Engineer: The target is a nuclear pore complex subunit from the Bacteroidota/Chlorobiota group.

Target sequence: MSEPINLEKTKNSPEIILDKGASIFKIAGRSIVEDPKDFYTPIYNWIEDYIKAPLKATNFVFDLEYFNSSSARQIMEIIMLLEKIPATGNKVKVDWLYEEGDEMSKERGDEIKLVSKLDFEIKEYPAEDF

Starting minibinder sequence: NPSDSEEEAALAAQFKAAVEQGDRDEARRVLREIIRLGSVSDDLLFALFRLFLLYQVKSRRYEAAAQ

Predicted starting complex, target first:
């Protein structure tokens, strides 16, 4: 069993919460890291270990405001790794959240959904008041 | 690398053909192969995603209008 991952977001890196005990699987914020492969490798390894004994149902949440092309490849690889969960007899769903009016994030979710074999839902949430 | 360049060109051609034919499963299969291929640039991969999305949106509009 892997220790939970709980990384606070920064201006250029997303919040990461991967916690089996709490049933929280979340990547949120901005992904403009210098070396996305190095940043995402521990996350990938955590998920690779998790799928050996996953929960009956996994709800994996993305709430990304922005990410560069090399982060996109890493995110798609994570989603393709999660596709191994159904073969264990367990369920997995991806929720791609975007803020109302953020057409860029919605389009990115649509692109990733097309390559995914998972139950993948794109969900809008209300814009913040400013 | 010429052999990587030839493989990349072949996959891109397969992807374009699948998209033009509306073969969603084949387009997805080829795109997933491109993701795993280490020689394809991230920018090209992302551009192929956007083209696929645009074509699928147009196809859905035609199907909806026919109802």

Analyst: Every structure and outcome here comes from prediction, not from measurement.

Engineer: What does F49M do in the binder's third helix?

Analyst: Computed binding goes up, and this variant becomes the current lead. The starting design has no reliable placement on the target, whereas M49 now nestles against target M76, I112 and V115. A flexible methionine probably fits this hydrophobic patch better than a rigid aromatic ring.

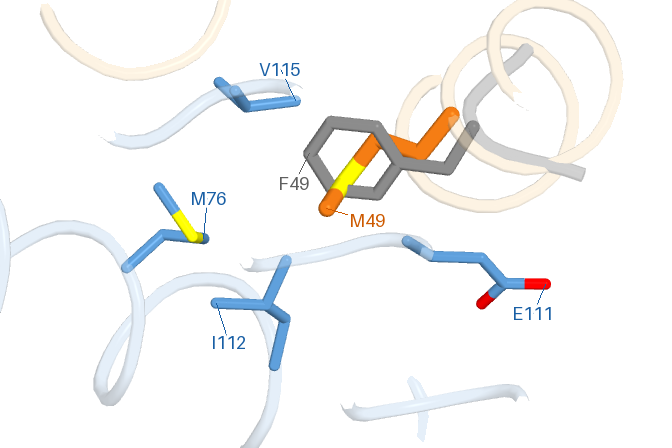
F49M beside target M76, E111, I112 and V115, with the old side chain in gray, the new one in orange and target residues in blue. The close-ups each come from a single predicted structure, whose polar contacts are dashed; the discussion ignores those that don't recur across predictions.

Engineer: And L44A, in the same helix?

Analyst: Computed binding holds about level, so L44 stays. Neither side chain makes a lasting contact with the target. Elsewhere, binder S41 gains a backbone hydrogen bond to target R73, while binder R50 loses its packing and salt bridge with target E111.

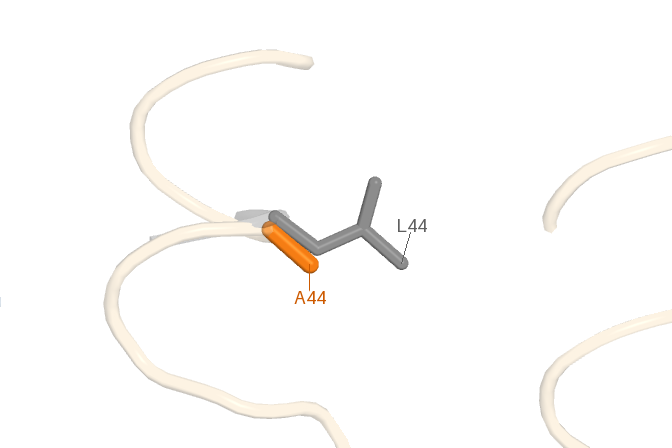
L44A, with no target residue near enough to draw.

Engineer: What about V40Y in the loop before helix 3, together with R50W in that helix?

Analyst: Computed binding goes down sharply, and both swaps are dropped. In the current lead, V40's backbone hydrogen-bonds to target R73, and R50 forms a salt bridge with target E111, despite lying near the positive R108. The variant cannot be placed reliably. Tryptophan cannot make that bridge, but either bulky replacement could be responsible.

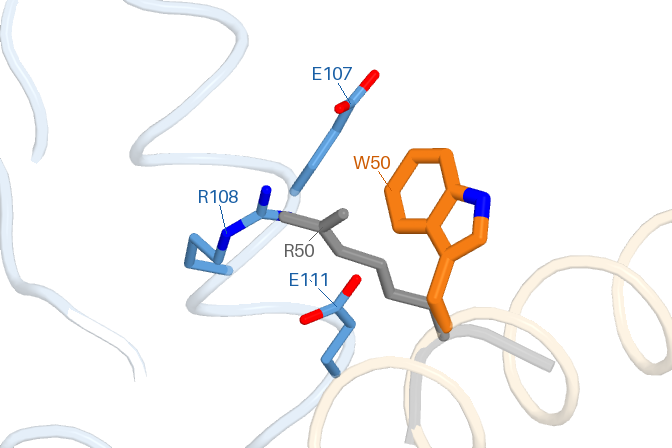
R50W near target E107, R108 and E111.

Engineer: Back at binder position 49, how does M49Y fare?

Analyst: It takes computed binding down, so methionine stays. Tyrosine lies against target M76, E111 and V115 and hydrogen-bonds to the backbone of E111 and I112. However, binder D42 and D43 lose contacts with target S69, and binder F46 trades target F67 for M76. The larger ring seems to make its bonds at the cost of unsettling the helix's start.

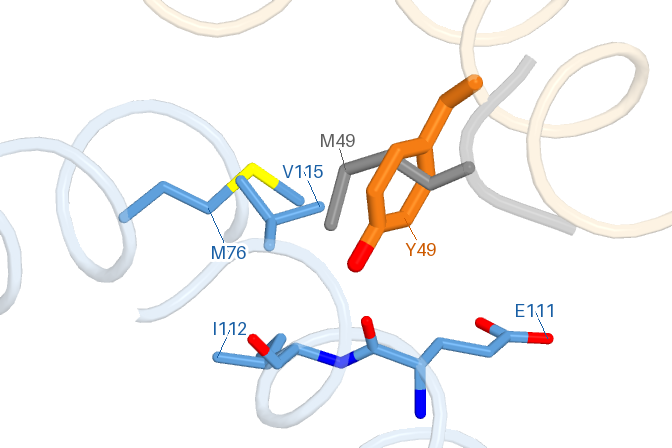
M49Y among target M76, E111, I112 and V115.

Engineer: What happens with G38S, in the binder's loop?

Analyst: Computed binding is about unchanged, and glycine is retained. G38 only grazes target R73, and serine finds no consistent partner. Neighbouring binder L37 gains a backbone hydrogen bond to R73, without evident benefit.

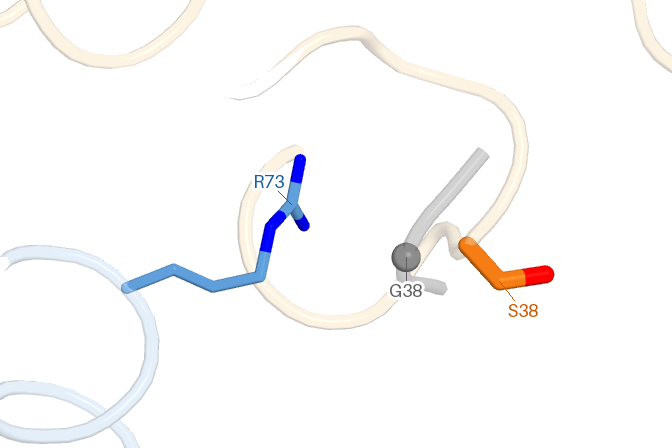
G38S beside target R73.

Engineer: How about L31K, in the binder's second helix?

Analyst: Computed binding goes down a long way, and the swap is rejected. L31 rests against target V115, while the lysine variant has no dependable binding arrangement. Putting a charge beside that hydrophobic side chain is probably costly, because charged groups resist losing their surrounding water.

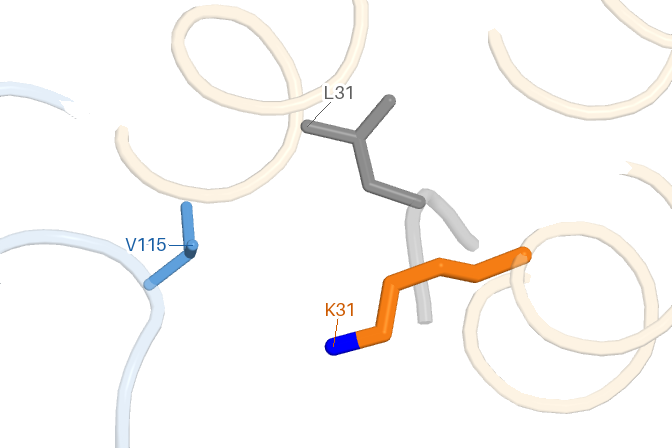
L31K next to target V115.

Engineer: What comes of pairing F46M and L53H in helix 3?

Analyst: Together they send computed binding up, and both join the current lead. F46 touches target F67, S69, A72 and R108, whereas M46 keeps only S69 and A72. H53 retains leucine's contacts with target D110 and E111 but gives up L114. Methionine may fit more easily, and polar histidine may suit the acidic neighbours, but neither swap can be credited separately.

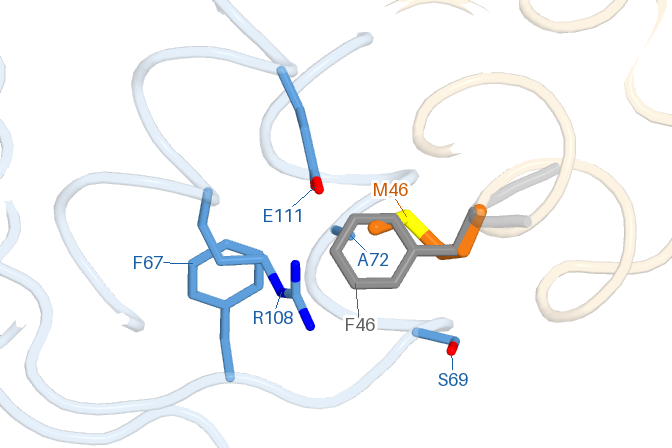
F46M with target F67, S69, A72, R108 and E111.

Engineer: And D42R, near the start of that helix?

Analyst: Computed binding goes down steeply, so D42 remains. The aspartate sits against target S69 and S70 and forms a salt bridge with R73. With arginine, the binder has no convincing position on the target. Reversing the charge plausibly turns attraction to R73 into repulsion, while adding bulk.

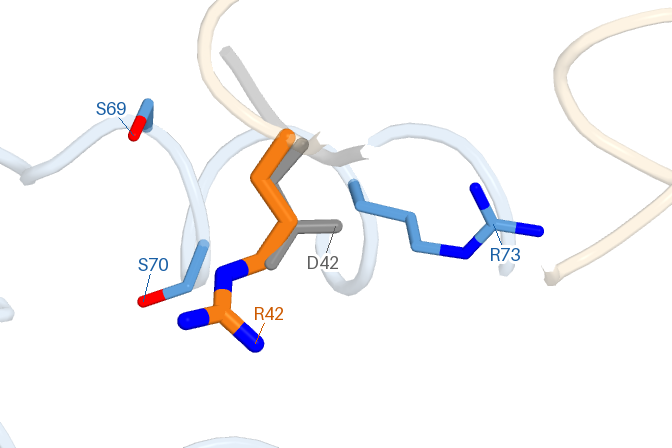
D42R near target S69, S70 and R73.

Engineer: What do the loop swaps V40H and S41D do together?

Analyst: They leave computed binding much the same, and neither is kept. Binder position 40 loses its backbone hydrogen bond to target R73, and D41 merely brushes R73, as serine does. Binder S39 and the backbone of I35 pick up hydrogen bonds to that arginine, which suggests it can accept different partners along this stretch.

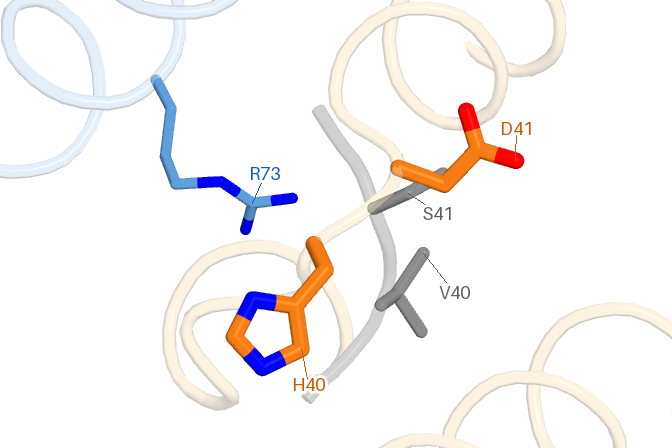
V40H and S41D beside target R73.

Engineer: How does helix 3 take D42Y with D43E?

Analyst: Computed binding goes down heavily, and both aspartates stay. Y42 contacts target S69 and A72 but loses the R73 salt bridge, and E43 lacks D43's hydrogen bond to S69. Binder L45 also leaves target R73, and M46 leaves S69 and A72, although M49 gains E111. Short acidic side chains appear to seat this end of the helix, though the two effects are not separated.

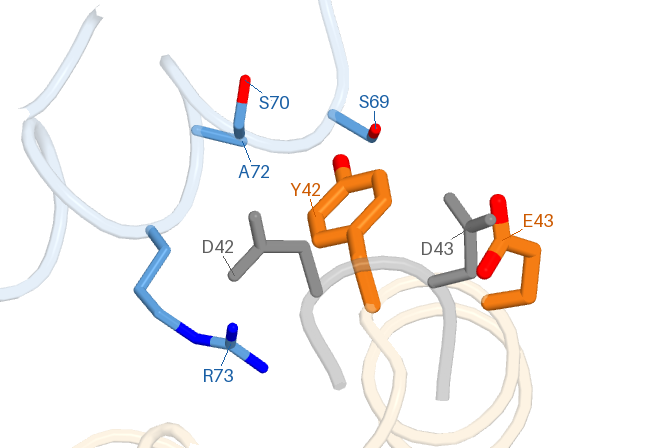
D42Y and D43E with target S69, S70, A72 and R73.

Engineer: What about L31Q and I34T in helix 2, plus L45M in helix 3?

Analyst: There is little change in computed binding, so the current lead stands. Q31 still meets target V115, T34 turns a glancing contact with target R73 into a backbone hydrogen bond, and M45 touches target A72 as well as R73. Binder R28 also reaches target K117, and I35's backbone bonds to R73. The added contacts bring no net gain, but an uncharged polar residue seems tolerable at 31 in this combination.

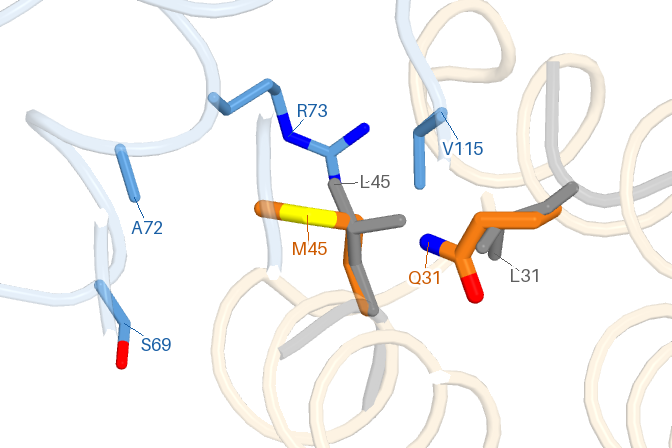
L31Q and L45M with target S69, A72, R73 and V115.

Engineer: And L31E in helix 2 with F52A in helix 3?

Analyst: That pair drives computed binding far down and is discarded. In the current lead, L31 covers target V115 and F52 covers target L114, while the variant has no trustworthy placement. A charge at 31 may hurt as lysine appears to, but losing the large ring at 52 could matter too.

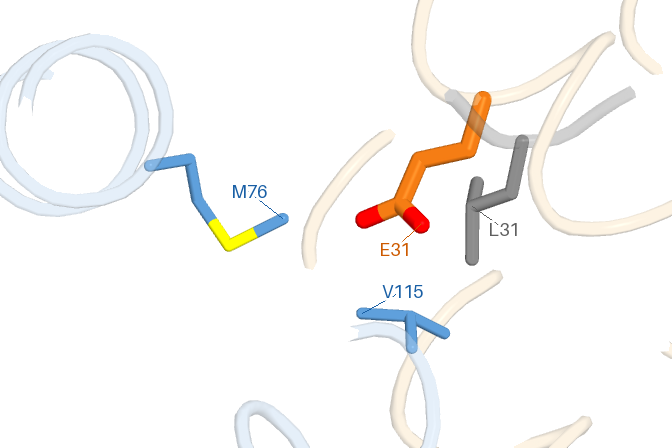
L31E near target M76 and V115.

Engineer: What is the effect of R32L, in helix 2?

Analyst: Computed binding goes down, so arginine is kept. R32 lies along target M80 and K117, forms a salt bridge with E83 and hydrogen-bonds to V115's backbone. Leucine preserves only the M80 contact. Binder R28 takes over both polar interactions, along with the nearness to positive K117, but R28 and M49 both lose their packing against V115. The substitute arrangement apparently falls short.

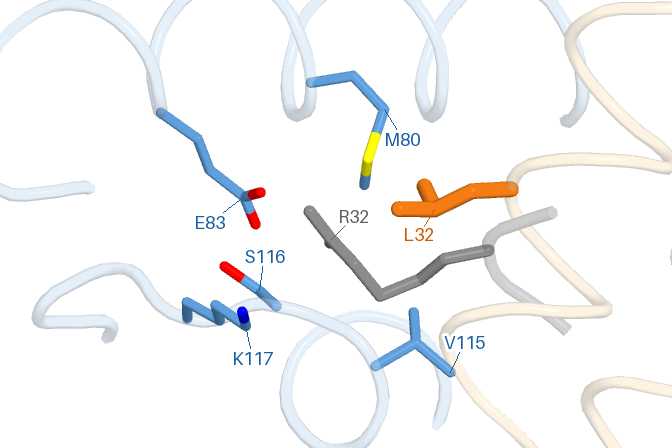
R32L among target M80, E83, V115, S116 and K117.

Engineer: Further along helix 3, what does Q56A do?

Analyst: With alanine, computed binding goes up, and the swap enters the current lead. Both residues touch target L114, so the contacts alone don't explain the gain. A small nonpolar group may sit against that leucine more comfortably than a long polar one.

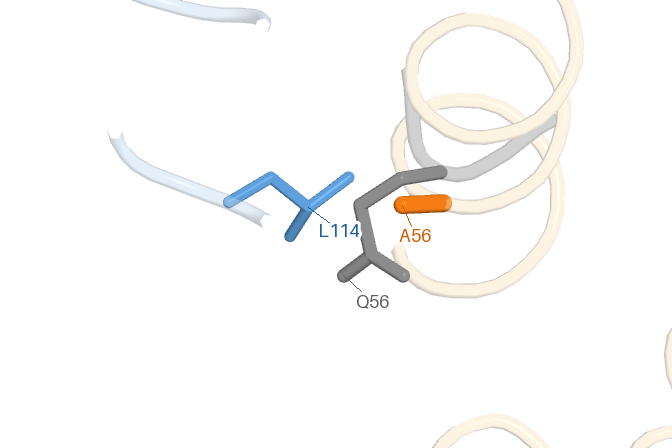
Q56A beside target L114.

Engineer: And A56F at the same position?

Analyst: That brings computed binding down, and alanine stays. Phenylalanine loses the contact with target L114 and finds no stable replacement. Binder V57 meets L114 instead, L45 reaches target M76, and K58 forms a salt bridge with target E107. These shifts suggest that the ring is too large to sit where alanine does.

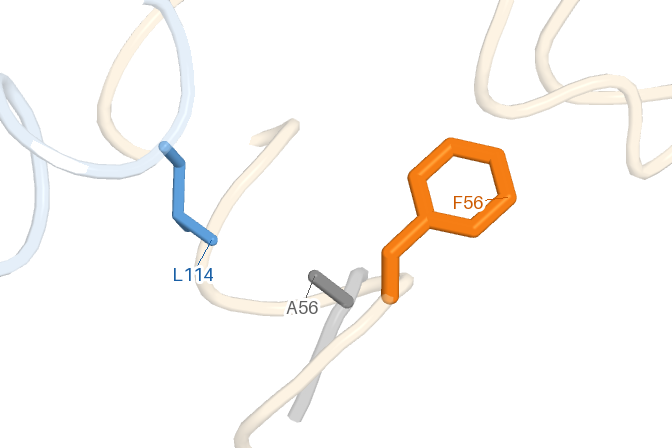
A56F beside target L114.

Engineer: How do L31I in helix 2 and L51I in helix 3 fare?

Analyst: Computed binding stays roughly where it is, and the pair is not adopted. Isoleucine at 31 preserves leucine's hydrophobic contact with target V115. Binder position 51 has no persistent target contact with either side chain.

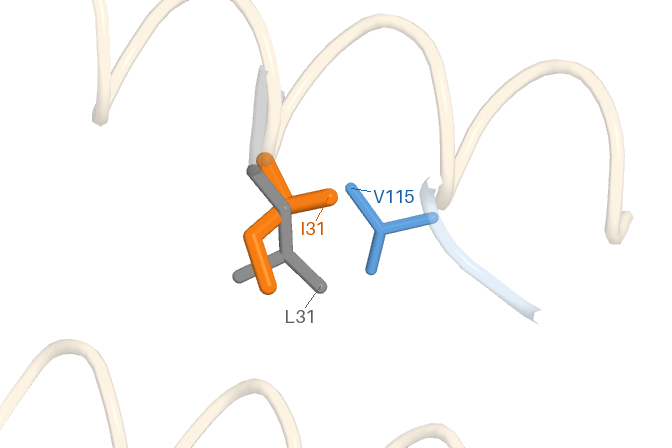
L31I next to target V115.

Engineer: What about I35Q, in helix 2?

Analyst: Computed binding goes down by a wide margin, so I35 remains. Isoleucine rests against target M76 and M80. Glutamine still touches both and adds hydrogen bonds with target R73, while binder R50 loses its salt bridge to target E111. The new bonds probably fail to repay the cost of placing a polar amide against the methionines.

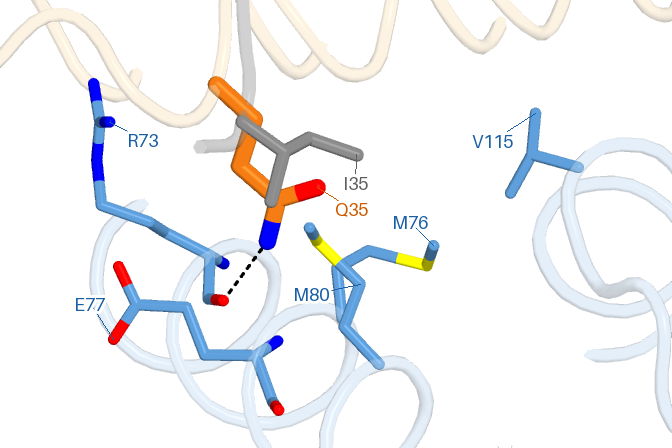
I35Q with target R73, M76, E77, M80 and V115.

Engineer: What does the binder's L31I swap do alone?

Analyst: Computed binding is essentially steady, and the current lead keeps leucine. Either side chain meets target V115, consistent with their similar size and hydrophobicity.

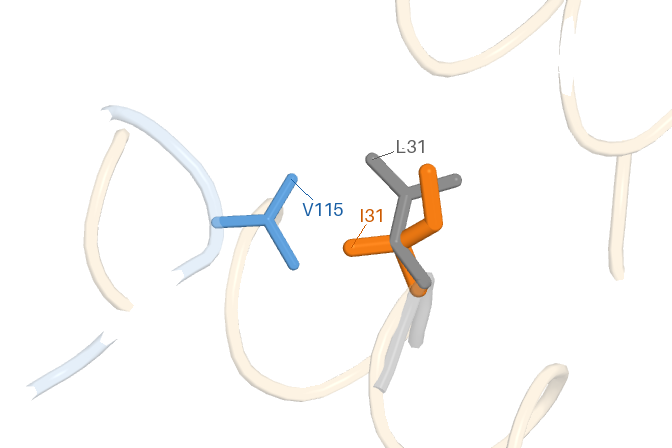
L31I alongside target V115.

Engineer: And L31I combined with S41E in the loop and Y62E in helix 3?

Analyst: Computed binding goes up, and all three swaps are carried forward. I31 keeps the contact with target V115, E41 only skims target R73 as serine does, and neither residue at 62 engages the target consistently. Binder R36 loses its contact with target M80. These contacts don't explain the improvement. Since L31I alone is neutral, one or both glutamates probably contribute, perhaps through longer-range electrostatics or the binder's own fold.

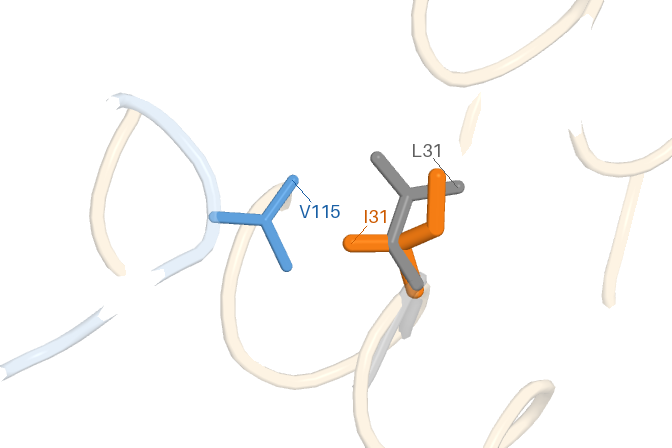
L31I shown with target V115.

Engineer: Which design is best overall?

Analyst: That last variant, which carries L31I, S41E, F46M, F49M, L53H, Q56A and Y62E. Its computed binding is far above that of the start, and its interface is predicted with confidence.

Final sequence: NPSDSEEEAALAAQFKAAVEQGDRDEARRVIREIIRLGSVEDDLLMALMRLFHLYAVKSRREEAAAQ

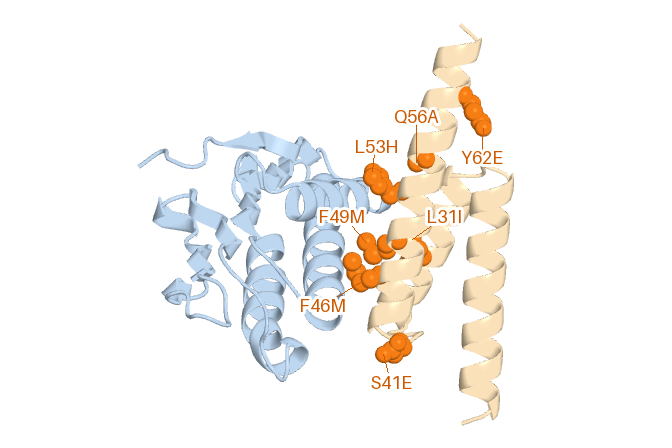
The whole final complex, with the target in pale blue, the binder in pale orange and side chains that differ from the start as orange spheres.

Engineer: So what does this target want from a binder?

Analyst: The predictions favor a hydrophobic centre, with binder M49 against target M76, I112 and V115, and binder I35 against target M76 and M80. Beside it, leucine or isoleucine at 31 covers target V115, F52 covers L114 and V115, and a small alanine at 56 suits L114. Binder M46 and H53 are favored as a pair.

Around that centre, they favor matched polar groups. Binder D42 pairs with target R73, D43 hydrogen-bonds to target S69, and R32 reaches target E83 and the backbone of V115. The binder's loop also offers backbone hydrogen bonds to R73, and R50 lies against target E111.

They disfavor a charge at binder position 31, glutamine at 35, arginine at 42, leucine at 32, and the aromatic rings tried at 49 and 56. Extra hydrogen bonds alone are a poor guide, since both Y49 and Q35 add them while computed binding goes down.